Engineer: The target is a DNA-binding helix-turn-helix domain protein from Thermodesulfobacteriota, possibly just one domain of it. The site is a largely hydrophobic helical surface with charged residues and a loop at its edges.

Target sequence: MPALLTKENRPLYFPLFLKEARDAFEKGYIVNLLELTKGNVSRAAELAGKYRTDFYNLLKKHHLKSEDFKNR

Starting 76-residue minibinder: DEEEESEEERRAAIILIKLFIKVIIEVRRRAREQGASREEVRRIIRELKEEFKDIHRGPNVRKVIEAIFEIIMAED

The predicted pose of the binder on its target:
């Protein structure tokens, strides 16, 4: 969080800032769902109300692996 | 089984709501630091609300997200 605020070009960052906020939220939600379901992607997708393929695409977008949540 | 599924669904919804609130607080803070107008902040929050609703497609959670958005906008 603080690192995002120390970057230059603050007034020109509003469109990029919006994208960053959306991406961070998206990733945080996916991570929390995987933690809740202990890496069960099918269940995490159901909880999000998404098709499994859509959920896998989100995992790829954020470089997440369901295996990392199964042995916690 | 039904109670267990309902509890997981409720916990997932709470996660989304907490993240929605946390992101809105951070967005308002950063926008204030950068001198964004009230209208710009409202637009950004409205776009984020749609993203949050698109990520979780359950109708009950989407209604809660809308209600929280309305409360936040009424305060501004």
């Amino acid at each position: 969080m603080p690192a995002l605020l120390t970057k230059e070009n603050r007034p020109l960052y509003f469109p990029l800032f919006l994208k960053e906020a959306r991406d961070a939220f998206e990733k945080g939600y996916i991570v929390n769902l995987l933690e809740l379901t202990k890496g069960n992607v099918s269940r995490a997708a159901e909880l999000a109300g998404k098709y499994r393929t859509d959920f896998y695409n989100l995992l790829k977008k954020h470089h997440l692996k369901s295996e990392d949540f199964k042995n916690r | 089984d039904e109670e267990e599924e309902s509890e997981e669904e409720r916990r997932a919804a709470i996660i989304l709501i907490k993240l929605f609130i946390k992101v809105i607080i951070e967005v308002r803070r950063r926008a204030r630091e950068q001198g964004a107008s009230r209208e710009e902040v409202r637009r950004i929050i409205r776009e984020l609300k749609e993203e949050f609703k698109d990520i979780h497609r359950g109708p009950n959670v989407r209604k809660v997200i809308e209600a929280i958005f309305e409360i936040i906008m009424a305060e501004d």

How do they meet?

Analyst: All structures and binding outcomes here are computational estimates, not measurements. The binder's first helix runs from target Arg43 and Leu47, past Tyr29 and Phe25, to Phe17. Its second helix covers target Leu18, Arg22 and Phe25, and the following loop reaches target Ala48. Each design is compared with the parent sequence, the best one so far.

Engineer: What does L16S+R30L do?

Analyst: It is a predicted loss, with no reliable bound pose. In the parent's first helix, Leu16 rests on target Phe25 and Tyr29, and Arg30 on target Phe17. Small, polar serine probably covers aromatic rings poorly, though either replacement could be responsible.

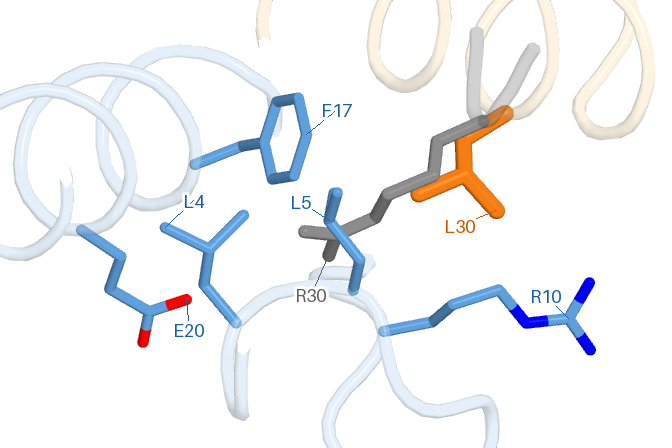
R30L near target Phe17 and Glu20, with the old side chain gray, the new one orange and target residues blue. Here and below, any dashes link polar atoms that lie close in one sampled model; only those that persist from model to model count as bonds in the text.

Engineer: And L48R+I55T, in the second helix?

Analyst: The prediction is about level, so the parent sequence stays. The pose shifts: Arg48 keeps leucine's contact with target Leu18 but trades Ala21 for Phe14, while Thr55 loses isoleucine's packing against target Phe25, Glu26 and Tyr29. New first-helix contacts may compensate.

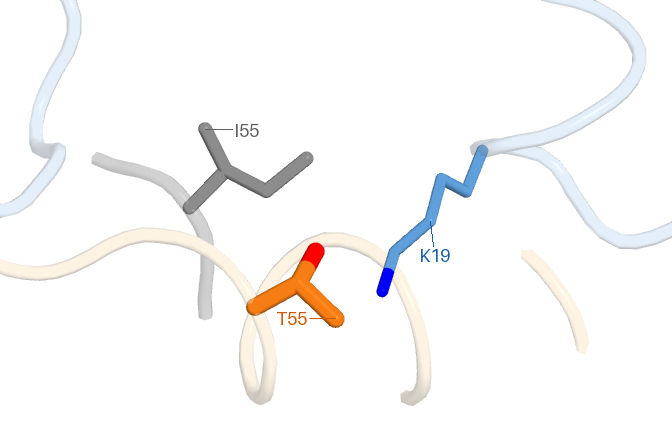
I55T with target Lys19, the old binder laid onto the new pose.

Engineer: What about R30K alone?

Analyst: The calculation shows no real change. Lysine only grazes target Phe17, where arginine packs, and binder Arg57 loses its backbone hydrogen bond to target Ala48. Neither contact seems essential in this design.

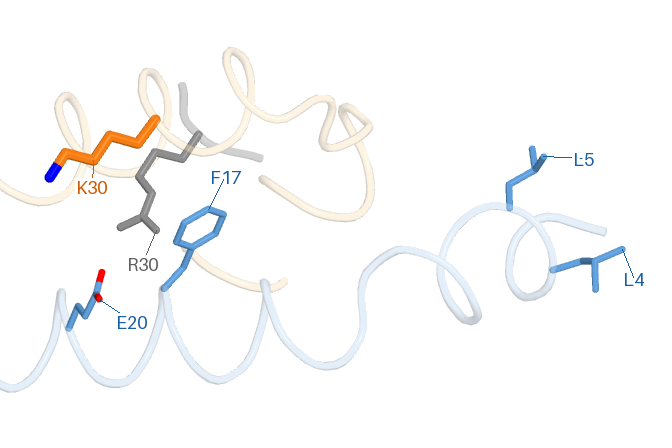
R30K beside target Phe17 and Glu20.

Engineer: How does E8M+L48F fare?

Analyst: It comes out even in the prediction. First-helix Glu8 gives up a salt bridge to target Arg43, but methionine reaches target Leu36, perhaps a fair exchange. Binder Phe48 retains the contact with target Ala21 and loses Leu18.

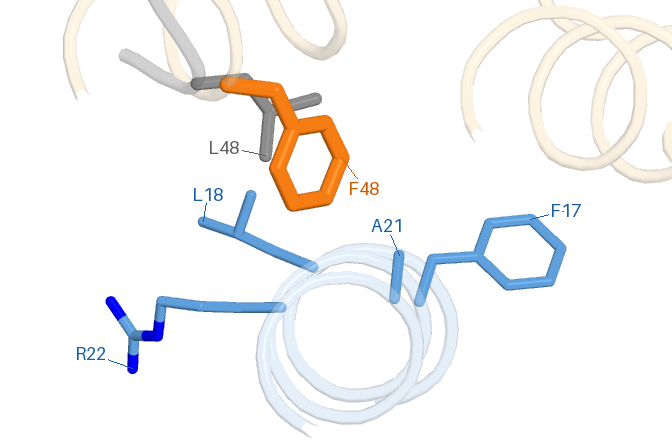
L48F among target Phe17, Leu18, Ala21 and Arg22.

Engineer: What happens with E8S+I15L?

Analyst: This design is disfavored by the calculation and has no dependable pose. Serine cannot form the salt bridge to target Arg43, and leucine branches differently from binder Ile15, which fits against target Tyr29 and Asn32. Either could matter.

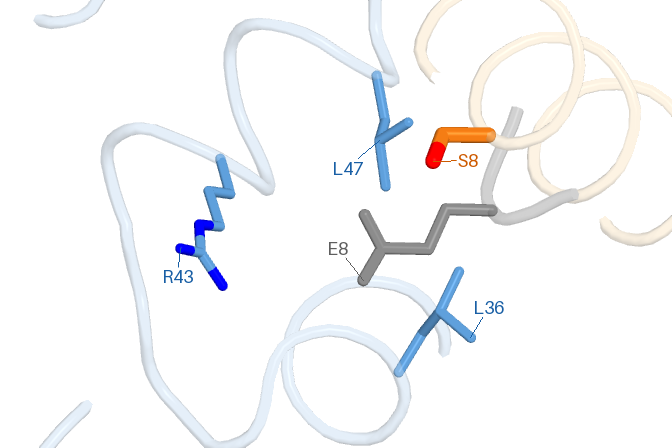
E8S near target Leu36, Arg43 and Leu47.

Engineer: And E8D+A31E+E40L+E47D?

Analyst: It comes out behind in the prediction, its placement uncertain. Aspartate shortens the binder side chains that reach target Arg43 and Leu18, while positions 31 and 40 both lie near target Phe14 in the parent. Lost reach is plausible, but no replacement is isolated.

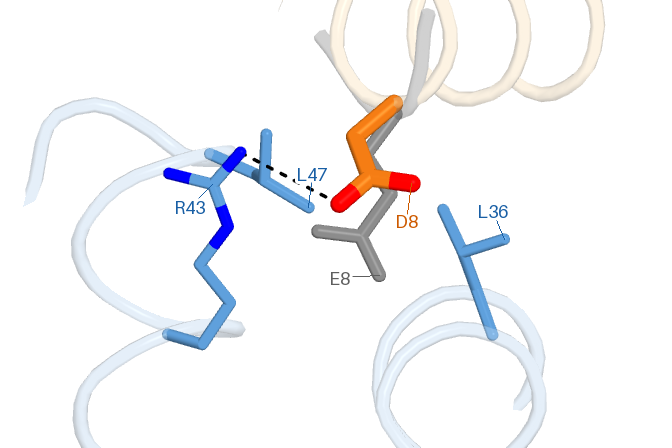
E8D with target Leu36, Arg43 and Leu47.

Engineer: What does E51N give?

Analyst: Essentially the same predicted binding. Second-helix Glu51 lies against target Arg22, whereas the shorter asparagine hardly reaches it, suggesting that this packing contributes little here.

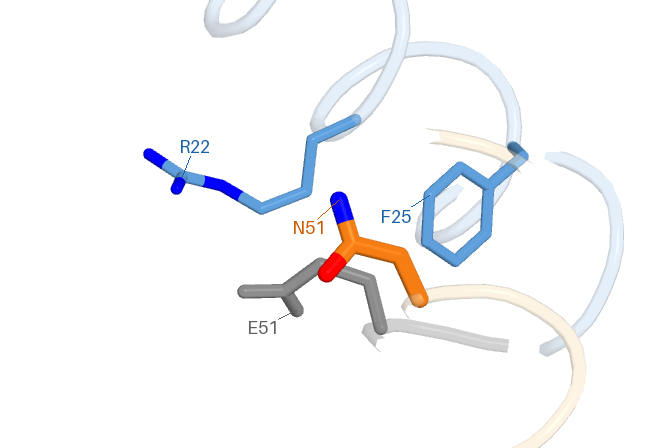
E51N beside target Arg22 and Phe25.

Engineer: How about A12D+I44T+L48M+R57A?

Analyst: That is a predicted loss, with no trustworthy pose. Binder Ala12 sits against target Leu47, where a carboxylate would probably be costly to bury. The other replacements alter residues beside target Leu18 and Gly49, so the cause remains open.

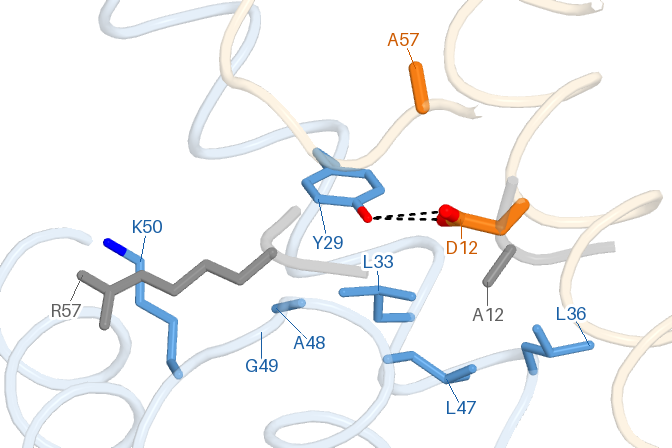
A12D+R57A with target Leu36, Leu47, Ala48 and Gly49.

Engineer: And A12D+L16N+R30H+R57N?

Analyst: The calculation strongly disfavors it and cannot place it reliably. Binder Ala12 and Leu16 both turn polar where they face target Leu47, Phe25 and Tyr29. That may spoil the first helix's hydrophobic face, although the other replacements could contribute.

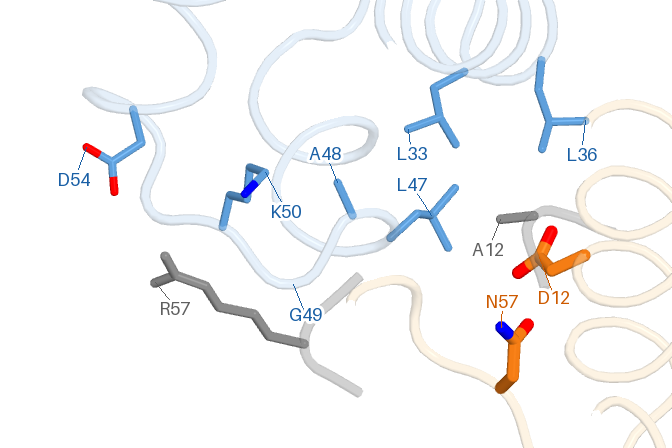
A12D+R57N with target Leu36, Leu47, Ala48 and Gly49.

Engineer: What about L19E, in the first helix?

Analyst: It is a predicted gain and becomes the parent sequence. Leucine contacts target Phe25 and Tyr29; glutamate keeps Phe25, meets Gly28 and hydrogen-bonds to Asn32. Its carbon stem apparently preserves packing while its tip finds a polar partner. Binder Ile15 also gains target Leu36, and binder Val23 gains target Ala21, though some contacts elsewhere disappear.

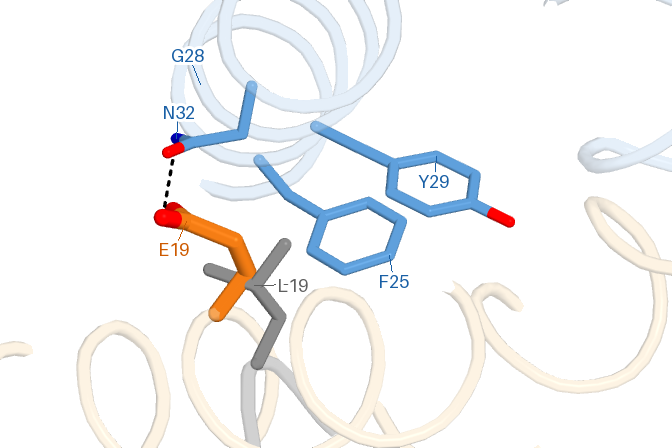
L19E among target Phe25, Gly28, Tyr29 and Asn32.

Engineer: How does E40K compare with that?

Analyst: It is neutral in the prediction and is not kept. Second-helix Glu40 forms a salt bridge with target Arg10 in this parent, while lysine leans on target Phe14 instead. This edge seems to accept either charge.

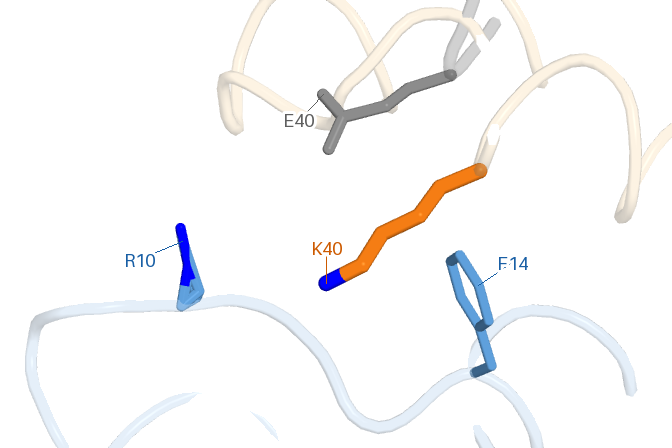
E40K near target Arg10 and Phe14.

Engineer: And I15R+E19R?

Analyst: A large predicted loss, without a credible pose. Binder Ile15 normally nestles against target Tyr29, Asn32 and Leu36, and binder Glu19 bonds to that same asparagine. Bulky positive side chains one turn apart probably crowd this patch and repel each other.

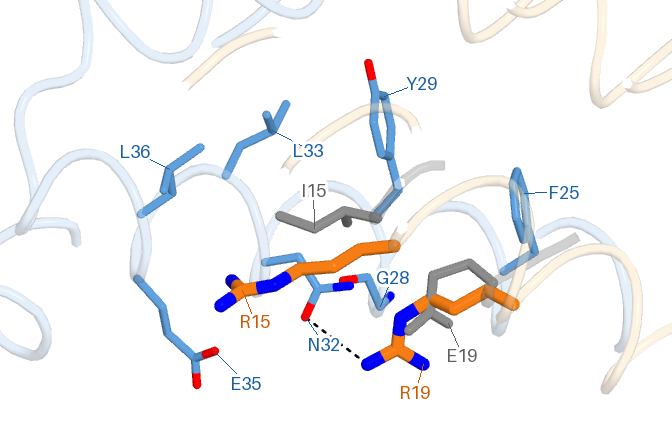
I15R+E19R with target Phe25, Tyr29, Asn32 and Leu36.

Engineer: What comes of F52I+R57N+G58V+I72L?

Analyst: This design comes out ahead in the prediction, and all its replacements carry forward. Binder Ile52 meets target Phe25 as phenylalanine does. Loop residues Asn57 and Val58 only brush the target, and third-helix Leu72 makes no lasting contact. Binder Leu48 and Glu51 gain packing against target Arg22, perhaps through a better-seated second helix, but the contacts give no clear explanation.

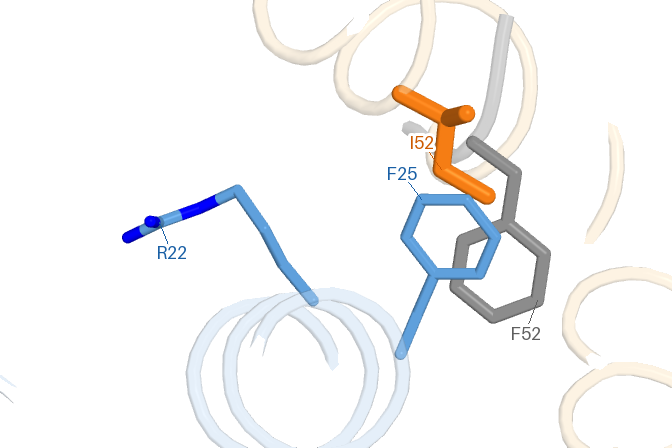
F52I beside target Arg22 and Phe25.

Engineer: What does F20L+H56Y do?

Analyst: It is predicted to stabilize the complex greatly and becomes the parent sequence. First-helix Leu20 settles against target Phe25, which phenylalanine only skims. In the loop, Tyr56 engages target Phe25 and Tyr29, whereas histidine makes only glancing contacts. Together they probably enclose the aromatic patch more fully. Binder Asp54 also gains a salt bridge to target Arg22.

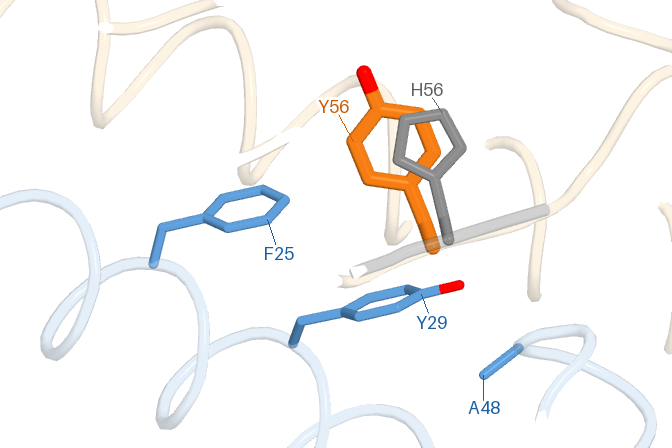
H56Y with target Phe25, Tyr29 and Ala48.

Engineer: And E8N+R30Y?

Analyst: It falls far behind in the prediction. Binder Glu8 and Arg30 form salt bridges to target Arg43 and Glu20, and both vanish, although tyrosine still touches target Phe17. The pose shifts, separating binder Glu9 from target Arg43 and binder Tyr56 from target Phe25. The charge pairs may help align this parent's first helix.

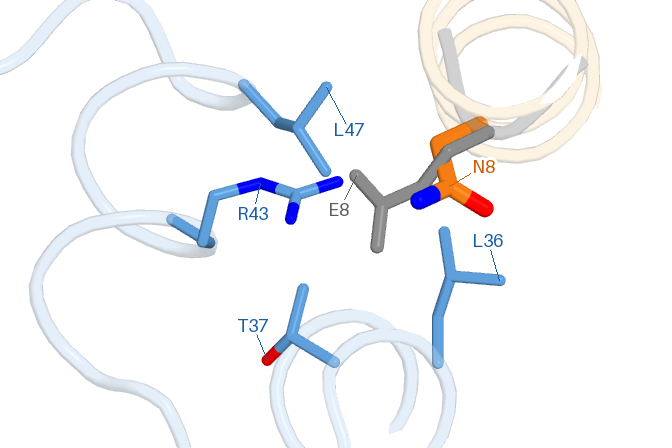
E8N near target Leu36, Thr37, Arg43 and Leu47.

Engineer: How does A12G+V27L+E51K+N57M fare?

Analyst: It is heavily disfavored by the calculation. Binder Gly12 loses alanine's packing against target Leu47 and may loosen the helix, while Met57 lets go of target Ala48 and Gly49. Binder Lys51 keeps a backbone hydrogen bond with target Arg22 but brings like charges together. Binder Leu27 adds target Ala21, evidently without compensating.

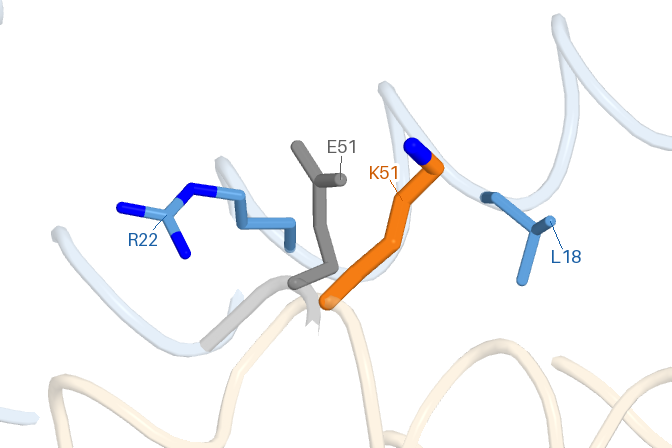
E51K beside target Leu18 and Arg22.

Engineer: What about V23A+E51A?

Analyst: The pair is predicted to destabilize the complex. Binder Ala23 keeps target Phe25 but loses Ala21, and binder Ala51 retains only the backbone hydrogen bond with target Arg22. The neutral E51N result points tentatively to position 23, though it comes from an earlier parent.

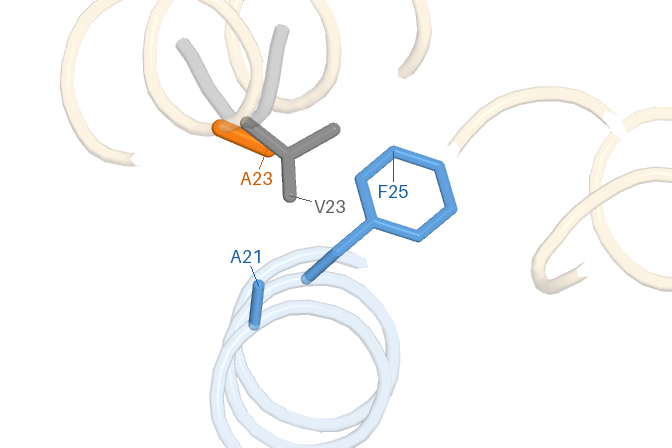
V23A near target Ala21 and Phe25.

Engineer: And I15Y+Q34V+I44F+I55E?

Analyst: The predicted loss is large. Binder Tyr15 loses target Tyr29 and Leu36, and binder Glu55 swaps packing against target Arg22, Phe25 and Glu26 for a salt bridge to Lys50. Binder position 34 is peripheral, while Phe44 newly covers target Phe14, Phe17, Leu18 and Ala21. Those additions apparently cannot repay the lost central packing.

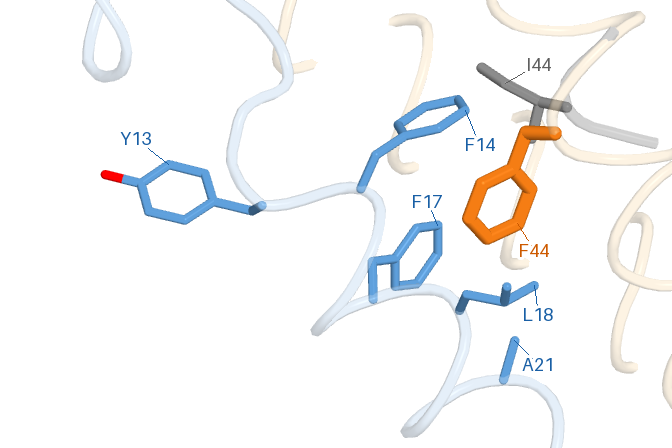
I44F among target Phe14, Phe17, Leu18 and Ala21.

Engineer: Which design is best overall?

Analyst: The one carrying L19E+F20L+F52I+H56Y+R57N+G58V+I72L. It comes out far ahead of the start in the prediction, with a confidently modelled interface.

Final sequence: DEEEESEEERRAAIILIKELIKVIIEVRRRAREQGASREEVRRIIRELKEEIKDIYNVPNVRKVIEAIFEILMAED

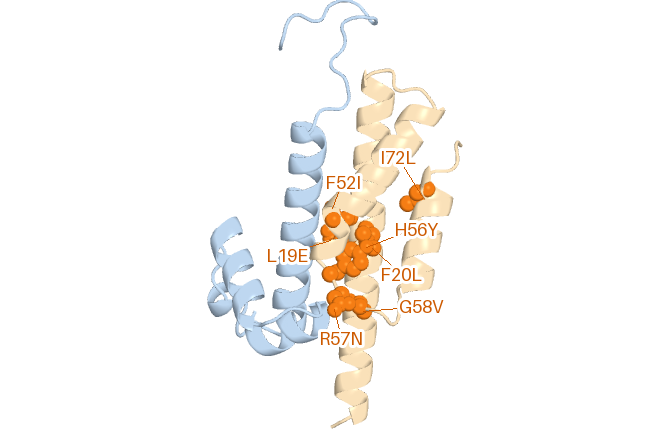
The final complex, target pale blue and binder pale orange, with side chains that differ from the start as orange spheres.

Engineer: What does this target want from a binder?

Analyst: The predictions favor hydrophobic cover over target Phe25 and Tyr29, supplied by aliphatic binder residues Ile15, Leu16, Leu20, Val23, Ile52 and Ile55 and aromatic Tyr56. On either side, small binder Ala12 fits target Leu47, and binder Val27 and Leu48 meet target Phe17 and Leu18.

Around that core they favor matched polar partners: binder Glu19 for target Asn32, Glu8 and Glu9 for target Arg43, Arg30 for target Glu20, and Asp54 for target Arg22. Binder position 40 appears tolerant.

They disfavor designs with aspartate or glycine at binder position 12, polar residues at 16, arginine or tyrosine at 15, or shortened side chains at 8 and 23. Those warnings come from combined replacements, so each remains an inference.